# Designing a nanobody against 4-carboxymuconolactone decarboxylase

The target is bacterial 4-carboxymuconolactone decarboxylase.

Target sequence: MSDDLKEKTRKTAELLFRGVDTSEGGDALWRQFDKELAKEISMFYTGRLYSREVLSQKQRELCVVAALTVLNRAEELRLHIHAARNVGATREEIAEVIFQMLVYGGAPVMVEGLKVAKRVLQERGEWKE

Starting nanobody, numbered sequentially rather than by an antibody scheme: QVQLVESGGGSVQAGGSLRLSCAASGSGAGRYVLAWFRQAPGKGREGVAVIFGQALYLDAVKGRFTISQDNAKNTLYLQMNSLKPEDTAMYYCAALKVVKDYDTLLKAELYQYWGQGTQVTVSS

Structure prediction before any mutation:
């Protein structure tokens, strides 16, 4: 069981974050405060929750983009827009989700979300203009 | 920490095909973006192909070479068709953990880990 969970954690993190700078993410930070607790959090969060198959990873990441847009969490949103692209969400799908947050977070929240999405697309070489 | 082992090189006549493989192993190997480079005698290392979301190719190989990846096996492939004598080189697999600028992904100085290489020789 513990080896299976470690494997799920590793495979999920690879799928979501290959090539992505996660140094400013929560896992990098909480490991500095408590390495053992951080491992437990990562195995539960990334390994157990994110490996469930009721939602596809694309569906899951689009839900996460919606939530982080409304919560106005720019760095976490950056990480998860990268993850959404890594699992096959298109720039159009990501933008649609962020536009929809106008209703739930207001225009400033939507605009900040679009700025983060543009930044991610630029980091990925996918922004043409 | 990341070890890269290339295979599939060899000698072939012009117009022939070869398929290169690069197996990545070690802690965290799956988090790395993998790329193909080559080095002809007397030349520097030249980026050939990389995949990150989409594939980026050296102009000289576009339409002839195809990069692909098996994420489950952490293995990178390069299908080389319509080979020319100028494709003769030592081919290297390289690994990069963080992509900061897609347009620079064929620059050898960015890559942290390198394989030993596999020789490709194309005779006329």
């Amino acid at each position: 069981m513990s080896d299976d969970l470690k494997e799920k954690t590793r495979k999920t993190a690879e799928l979501l974050f290959r090539g992505v700078d996660t140094s400013e993410g929560g896992d990098a930070l909480w490991r500095q405060f408590d390495k053992e607790l951080a491992k437990e959090i990562s195995m539960f969060y990334t390994g157990r929750l994110y490996s469930r198959e009721v939602l596809s990873q694309k569906q899951r990441e689009l839900c996460v983009v919606a939530a982080l847009t409304v919560l106005n969490r720019a760095e976490e949103l950056r990480l998860h827009i990268h993850a959404a692209r890594n699992v096959g969400a298109t720039r159009e799908e990501i933008a649609e989700v962020i536009f929809q947050m106008l209703v739930y977070g207001g225009a400033p929240v939507m605009v900040e979300g679009l700025k983060v999405a543009k930044r991610v697309l630029q980091e990925r070489g996918e922004w043409k203009e | 920490q990341v070890q890269l082992v290339e295979s599939g090189g060899g000698s072939v006549q012009a117009g022939g095909s070869l398929r290169l493989s690069c197996a990545a192993s070690g802690s965290g190997a799956g988090r790395y973006v993998l790329a193909w480079f080559r080095q002809a005698p007397g030349k520097g290392r030249e980026g050939v192909a990389v995949i990150f979301g989409q594939a980026l190719y050296l102009d000289a190989v576009k339409g002839r070479f195809t990069i692909s990846q098996d994420n489950a096996k952490n293995t990178l492939y390069l299908q080389m068709n319509s080979l020319k004598p100028e494709d003769t080189a030592m081919y290297y697999c390289a690994a990069l953990k963080v992509v900061k600028d897609y347009d620079t992904l064929l620059k050898a100085e960015l890559y942290q880990y390198w394989g030993q290489g596999t020789q490709v020789t194309v005779s006329s």

All structures and outcomes here are computed predictions, not measurements, and real binding may differ.

## Step 1: Y32I and D101T

Q: The binder's Tyr32 in CDR1 grazes target Arg18, and its Asp101 in CDR3 grazes target Glu123. What happens when they become isoleucine and threonine?

A: The pair is predicted to diminish binding, so the starting design remains the parent. No reliable pose emerges, and neither mutation can be blamed individually.

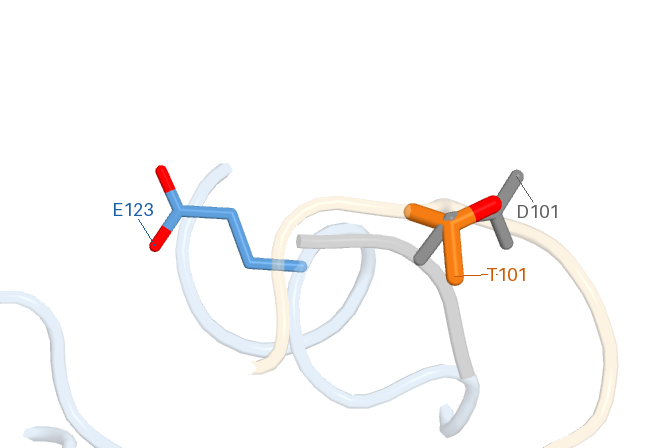
D101T beside target Glu123, with the old side chain gray, the new one orange and the target's residues blue. Only one of the repeated predictions is pictured each time, with dashes for its possible hydrogen bonds; a bond that most other predictions lack is treated as absent in the text.

## Step 2: F52G

Q: Phe52, in the binder's CDR2, rests against target Gly19 and Arg124. What if glycine takes its place?

A: The modelled interaction gets weaker, and the parent stays. The variant cannot be placed with confidence, which suggests that the aromatic ring helps seat the binder.

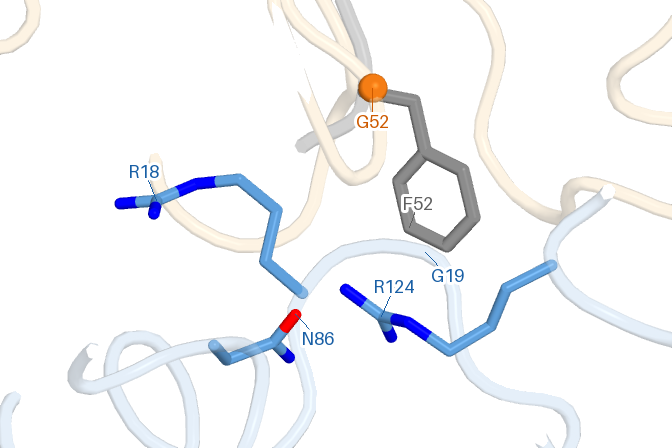
F52G with target Arg18, Gly19, Asn86 and Arg124.

## Step 3: V98G

Q: Val98, in the binder's CDR3, lies against target Asp21. What does glycine do here?

A: It is predicted to boost binding, and V98G is carried forward. Gly98 only skims target Gly19, Val20 and Asp21, but contacts appear elsewhere: binder Arg31 with target Phe17, binder Val33 with target Gly19, and binder Phe52 with target His82. Removing the side chain may let the target loop settle closer.

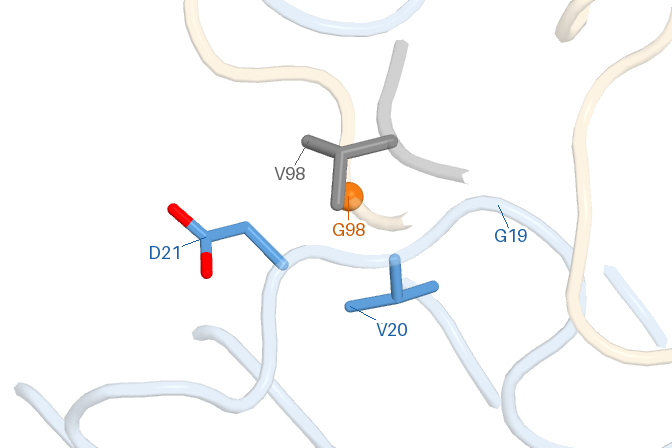
V98G with target Gly19, Val20 and Asp21.

## Step 4: R31L

Q: The binder's Arg31, in CDR1, contacts target Glu14 and Phe17, hydrogen-bonds to Thr22, and pairs its backbone with that of Gly19. How does leucine compare?

A: Predicted binding is about the same, and the parent keeps arginine. Leu31 retains the packing and the backbone bond, though not the bond to target Thr22. Binder Val33 also loses its packing with target Gly19, and framework Asn71 its hydrogen bond to target Arg18. The retained contacts probably matter more than arginine's charged tip.

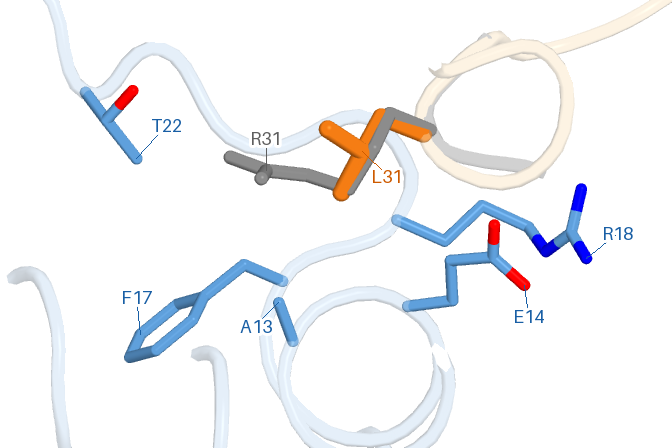
R31L with target Ala13, Glu14, Phe17, Arg18 and Thr22.

## Step 5: V33W

Q: The binder's Val33, in CDR1, sits against target Gly19. What follows from putting tryptophan there?

A: The modelled interaction gets much weaker, and the mutation is dropped. There is no dependable pose to inspect, but the large ring plausibly lacks room beside the target loop.

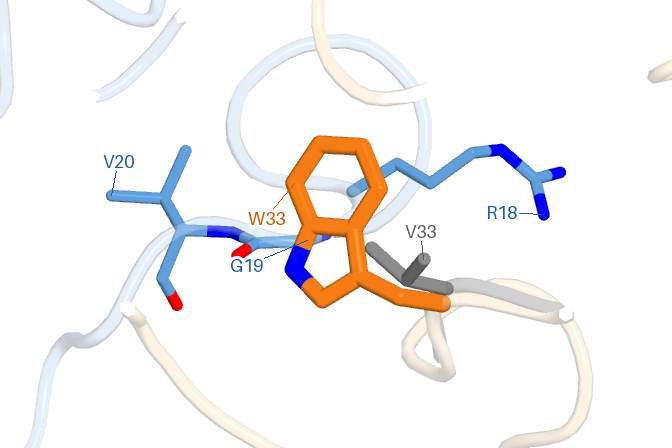
V33W laid onto the parent's pose, with target Arg18, Gly19 and Val20.

## Step 6: V33L

Q: What if the same Val33, next to target Gly19, becomes leucine?

A: Leucine is predicted to diminish binding, so valine stays. Although longer, Leu33 makes only slight contact with target Gly19. Valine's compact shape seems to fit better than either larger side chain.

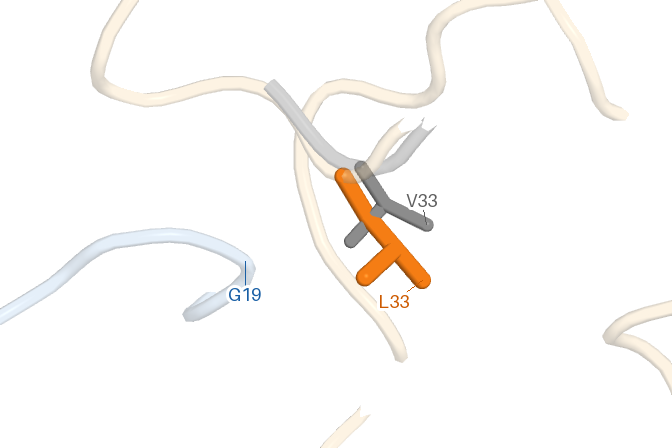
V33L with target Gly19.

## Step 7: Y102F

Q: Tyr102, in the binder's CDR3, leans on target Arg124 and Gly125. What comes of removing its hydroxyl?

A: The modelled interaction gets stronger, and Y102F joins the parent. Phe102 keeps both contacts and adds a backbone-to-backbone hydrogen bond with target Glu123. Binder Gln54 gains hydrogen bonds to the backbone of target Arg124 and Gly125. Without the hydroxyl, the ring may sit in a way that aligns these partners.

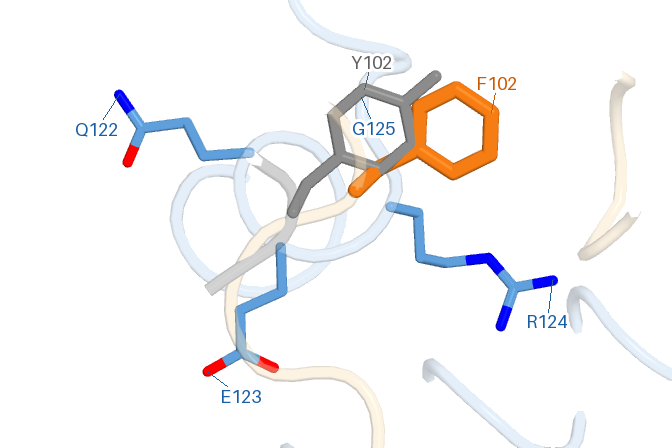
Y102F with target Gln122, Glu123, Arg124 and Gly125.

## Step 8: D101P

Q: The binder's neighbouring Asp101 just brushes target Glu123. How does proline fare in this part of CDR3?

A: It is predicted to diminish binding sharply and is not kept. No trustworthy pose results. Proline restricts the backbone and lacks an amide hydrogen, so it may distort the loop that presents binder Phe102.

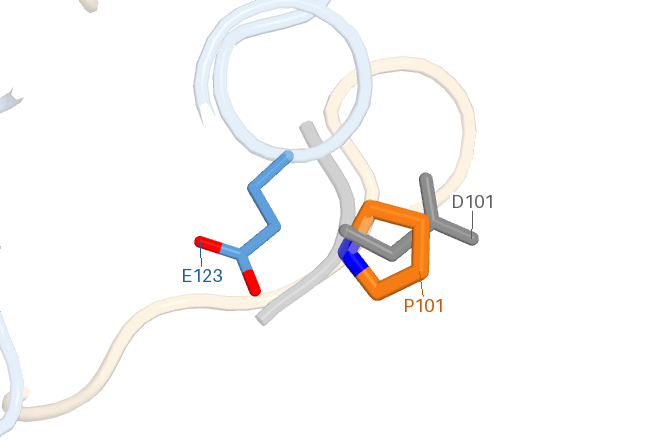
D101P with target Glu123.

## Step 9: G98R

Q: The binder's Gly98 lightly touches target Gly19, Val20 and Asp21. What does a positively charged arginine do there?

A: The modelled interaction weakens, and glycine remains. Arg98 does pack against target Asp21 and form a salt bridge with it. The backbone of binder Tyr32 also gains a hydrogen bond to target Arg18, while binder Asn71 loses its packing there. The added bulk apparently costs more than the charge pair returns.

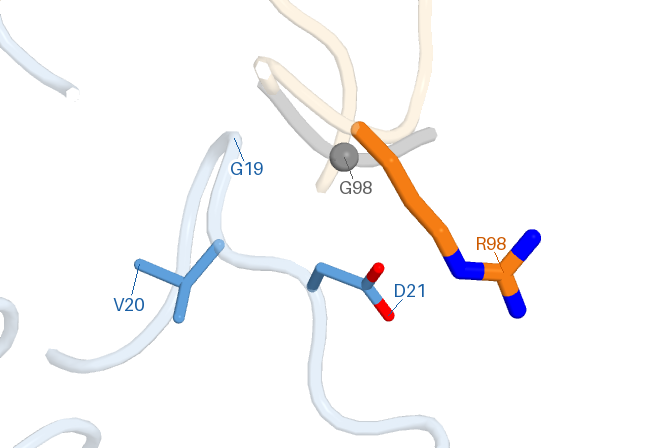
G98R with target Gly19, Val20 and Asp21.

## Step 10: G98T

Q: And if binder Gly98, at the edge of those same target residues, becomes the small, polar threonine?

A: This too is predicted to diminish binding, leaving the parent unchanged. Thr98 presses on target Asp21, while binder Arg31 loses contact with target Phe17 and binder Gln54 loses its bond to target Arg124. Valine, arginine and threonine all trail glycine, suggesting that a side chain here hinders the wider fit.

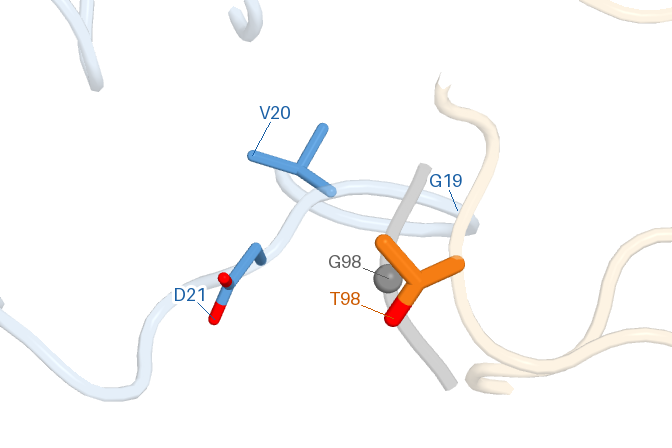
G98T with target Gly19, Val20 and Asp21.

## Step 11: V33T and F102L

Q: Binder Val33 meets target Gly19, while binder Phe102 contacts target Arg124 and Gly125 and shares a backbone bond with Glu123. What if they become threonine and leucine?

A: Together they make the modelled interaction far weaker, and neither is kept. The pose is uncertain. Added polarity at position 33, loss of the ring at 102, or both could be responsible.

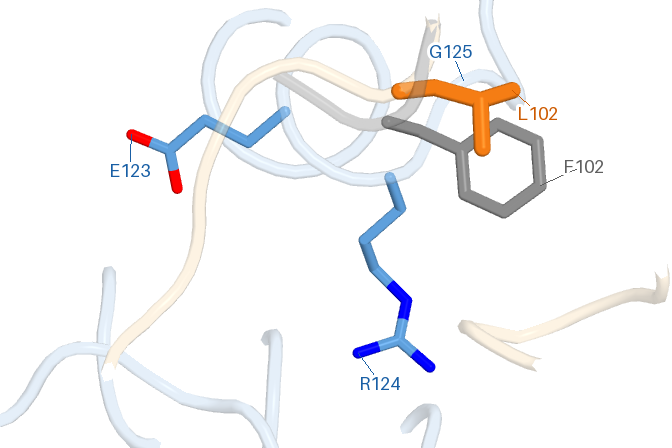
F102L laid onto the parent's pose, with target Glu123, Arg124 and Gly125.

## Step 12: Q54Y

Q: Gln54, in the binder's CDR2, hydrogen-bonds to the backbone of target Arg124 and Gly125. What is the effect of tyrosine?

A: Tyrosine is predicted to diminish binding greatly, so glutamine stays. No convincing pose is found. A rigid phenol probably cannot reproduce the bonds made by glutamine's flexible amide side chain.

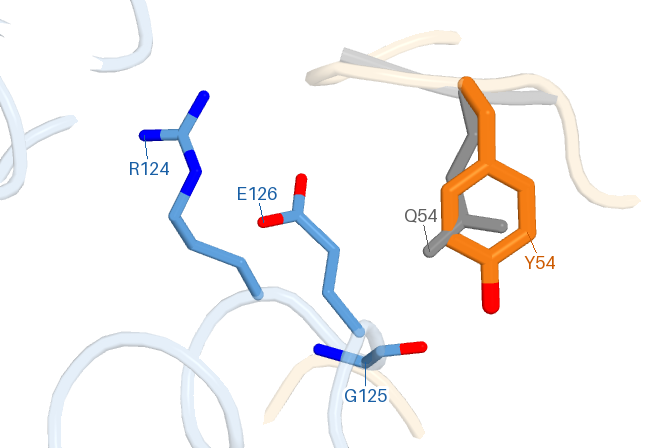
Q54Y laid onto the parent's pose, with target Arg124, Gly125 and Glu126.

## Step 13: G53E and F102H

Q: Gly53, in the binder's CDR2, grazes target Arg124, and binder Phe102 engages target Glu123 through Gly125. What do glutamate and histidine bring?

A: The modelled interaction becomes much weaker, and both mutations are discarded. Without a reliable pose, contacts cannot explain why. Glutamate might strain the CDR2 turn, or histidine might be too polar for its site.

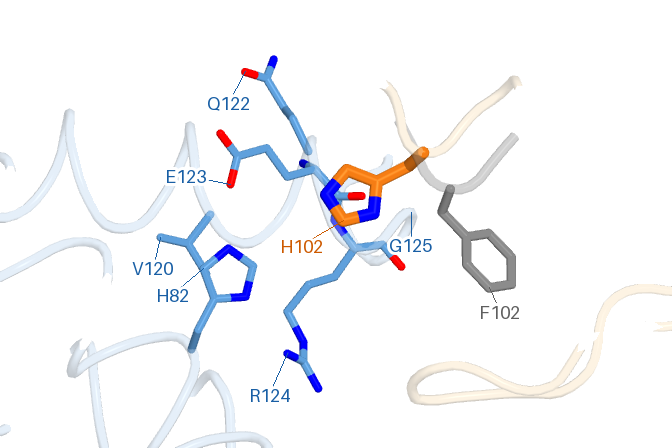
F102H laid onto the parent's pose, with target His82, Val120 and Gln122 through Gly125.

## Step 14: F52W and D101N

Q: Binder Phe52 lies against target Gly19 and Arg124, and binder Asp101 brushes target Glu123. What about tryptophan and asparagine?

A: The pair is predicted to boost binding, and both enter the parent. Trp52 contacts target Gly19, Val20, His82 and Arg124 and hydrogen-bonds to the backbone of Arg18. Asn101 still only brushes target Glu123. The backbone of binder Tyr32 gains a bond to target Arg18, and binder Val99 now packs against target Gly19. Tryptophan's larger ring and NH donor offer a plausible reason, but neither mutation is tested alone.

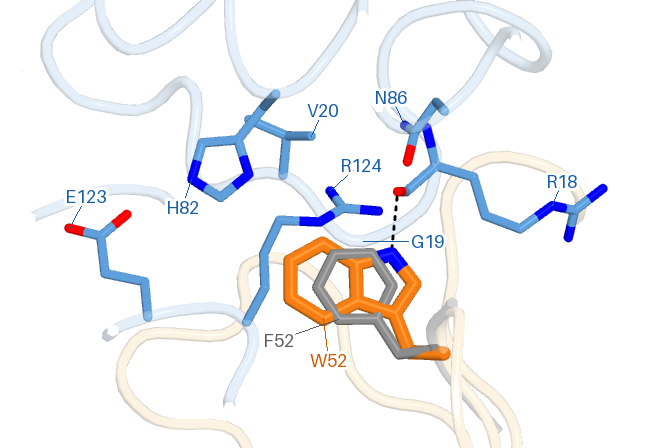
F52W with target Arg18, Gly19, Val20, His82 and Arg124.

## Step 15: G30R

Q: Gly30, in the binder's CDR1, hydrogen-bonds through its backbone to target Arg18. What happens with arginine?

A: The modelled interaction gets weaker, so glycine is retained. Arg30 keeps the backbone bond and reaches target Glu14, but brings its positive charge close to target Arg18. Binder Arg31 also loses contact with target Ala13. Repulsion likely outweighs the new packing.

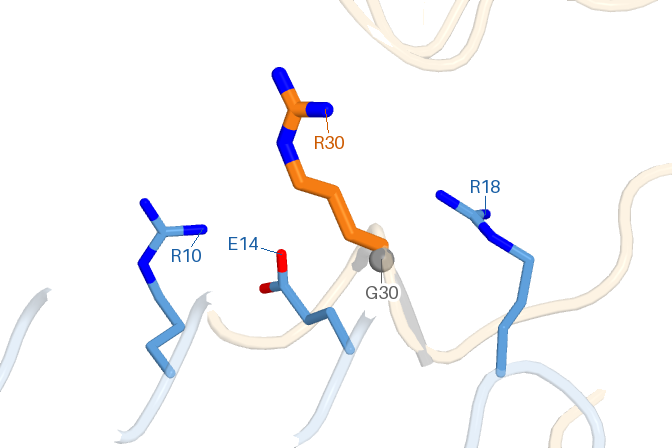
G30R with target Arg10, Glu14 and Arg18.

## The final design and what this target wants

The best design carries F52W, V98G, D101N and Y102F. It has a confidently modelled interface and is predicted to bind far more strongly than the start.

Final sequence: QVQLVESGGGSVQAGGSLRLSCAASGSGAGRYVLAWFRQAPGKGREGVAVIWGQALYLDAVKGRFTISQDNAKNTLYLQMNSLKPEDTAMYYCAALKGVKNFDTLLKAELYQYWGQGTQVTVSS

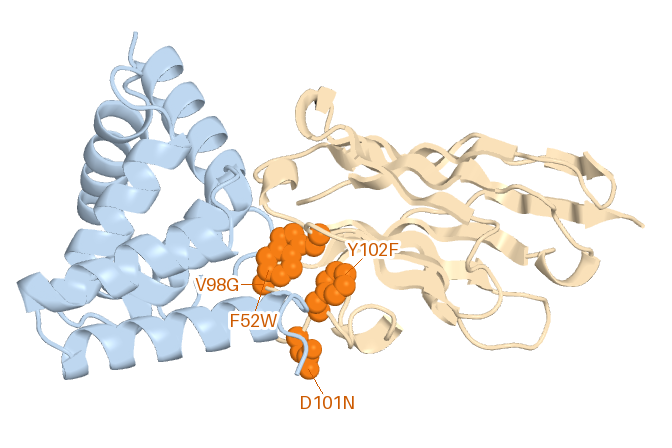
The final complex, with the target pale blue, the binder pale orange and the side chains that differ from the start as orange spheres.

The predictions favor a binder that grips two stretches of the target, relying heavily on hydrogen bonds involving backbone atoms. At the target's Arg18 to Thr22 loop, binder Arg31 and Val99 pair with the backbone of target Gly19. The backbones of binder Gly30 and Tyr32, along with framework Asn74, hold target Arg18, and binder Lys100 forms a salt bridge with target Asp21. Binder position 31 also covers the adjoining helix, where arginine and leucine serve about equally.

At target Glu123 to Gly125, the predictions favor glutamine at binder position 54 for hydrogen bonding and phenylalanine at 102 for packing. An aromatic ring at 52 bridges the two stretches, faring best as tryptophan accompanied by Asn101.

They also favor keeping the binder compact near the target loop, with glycine at 98 and valine at 33. They disfavor arginine at 30, glycine at 52, tyrosine at 54 and proline at 101. Leucine and histidine at 102 are suspect, though each appears only alongside another mutation.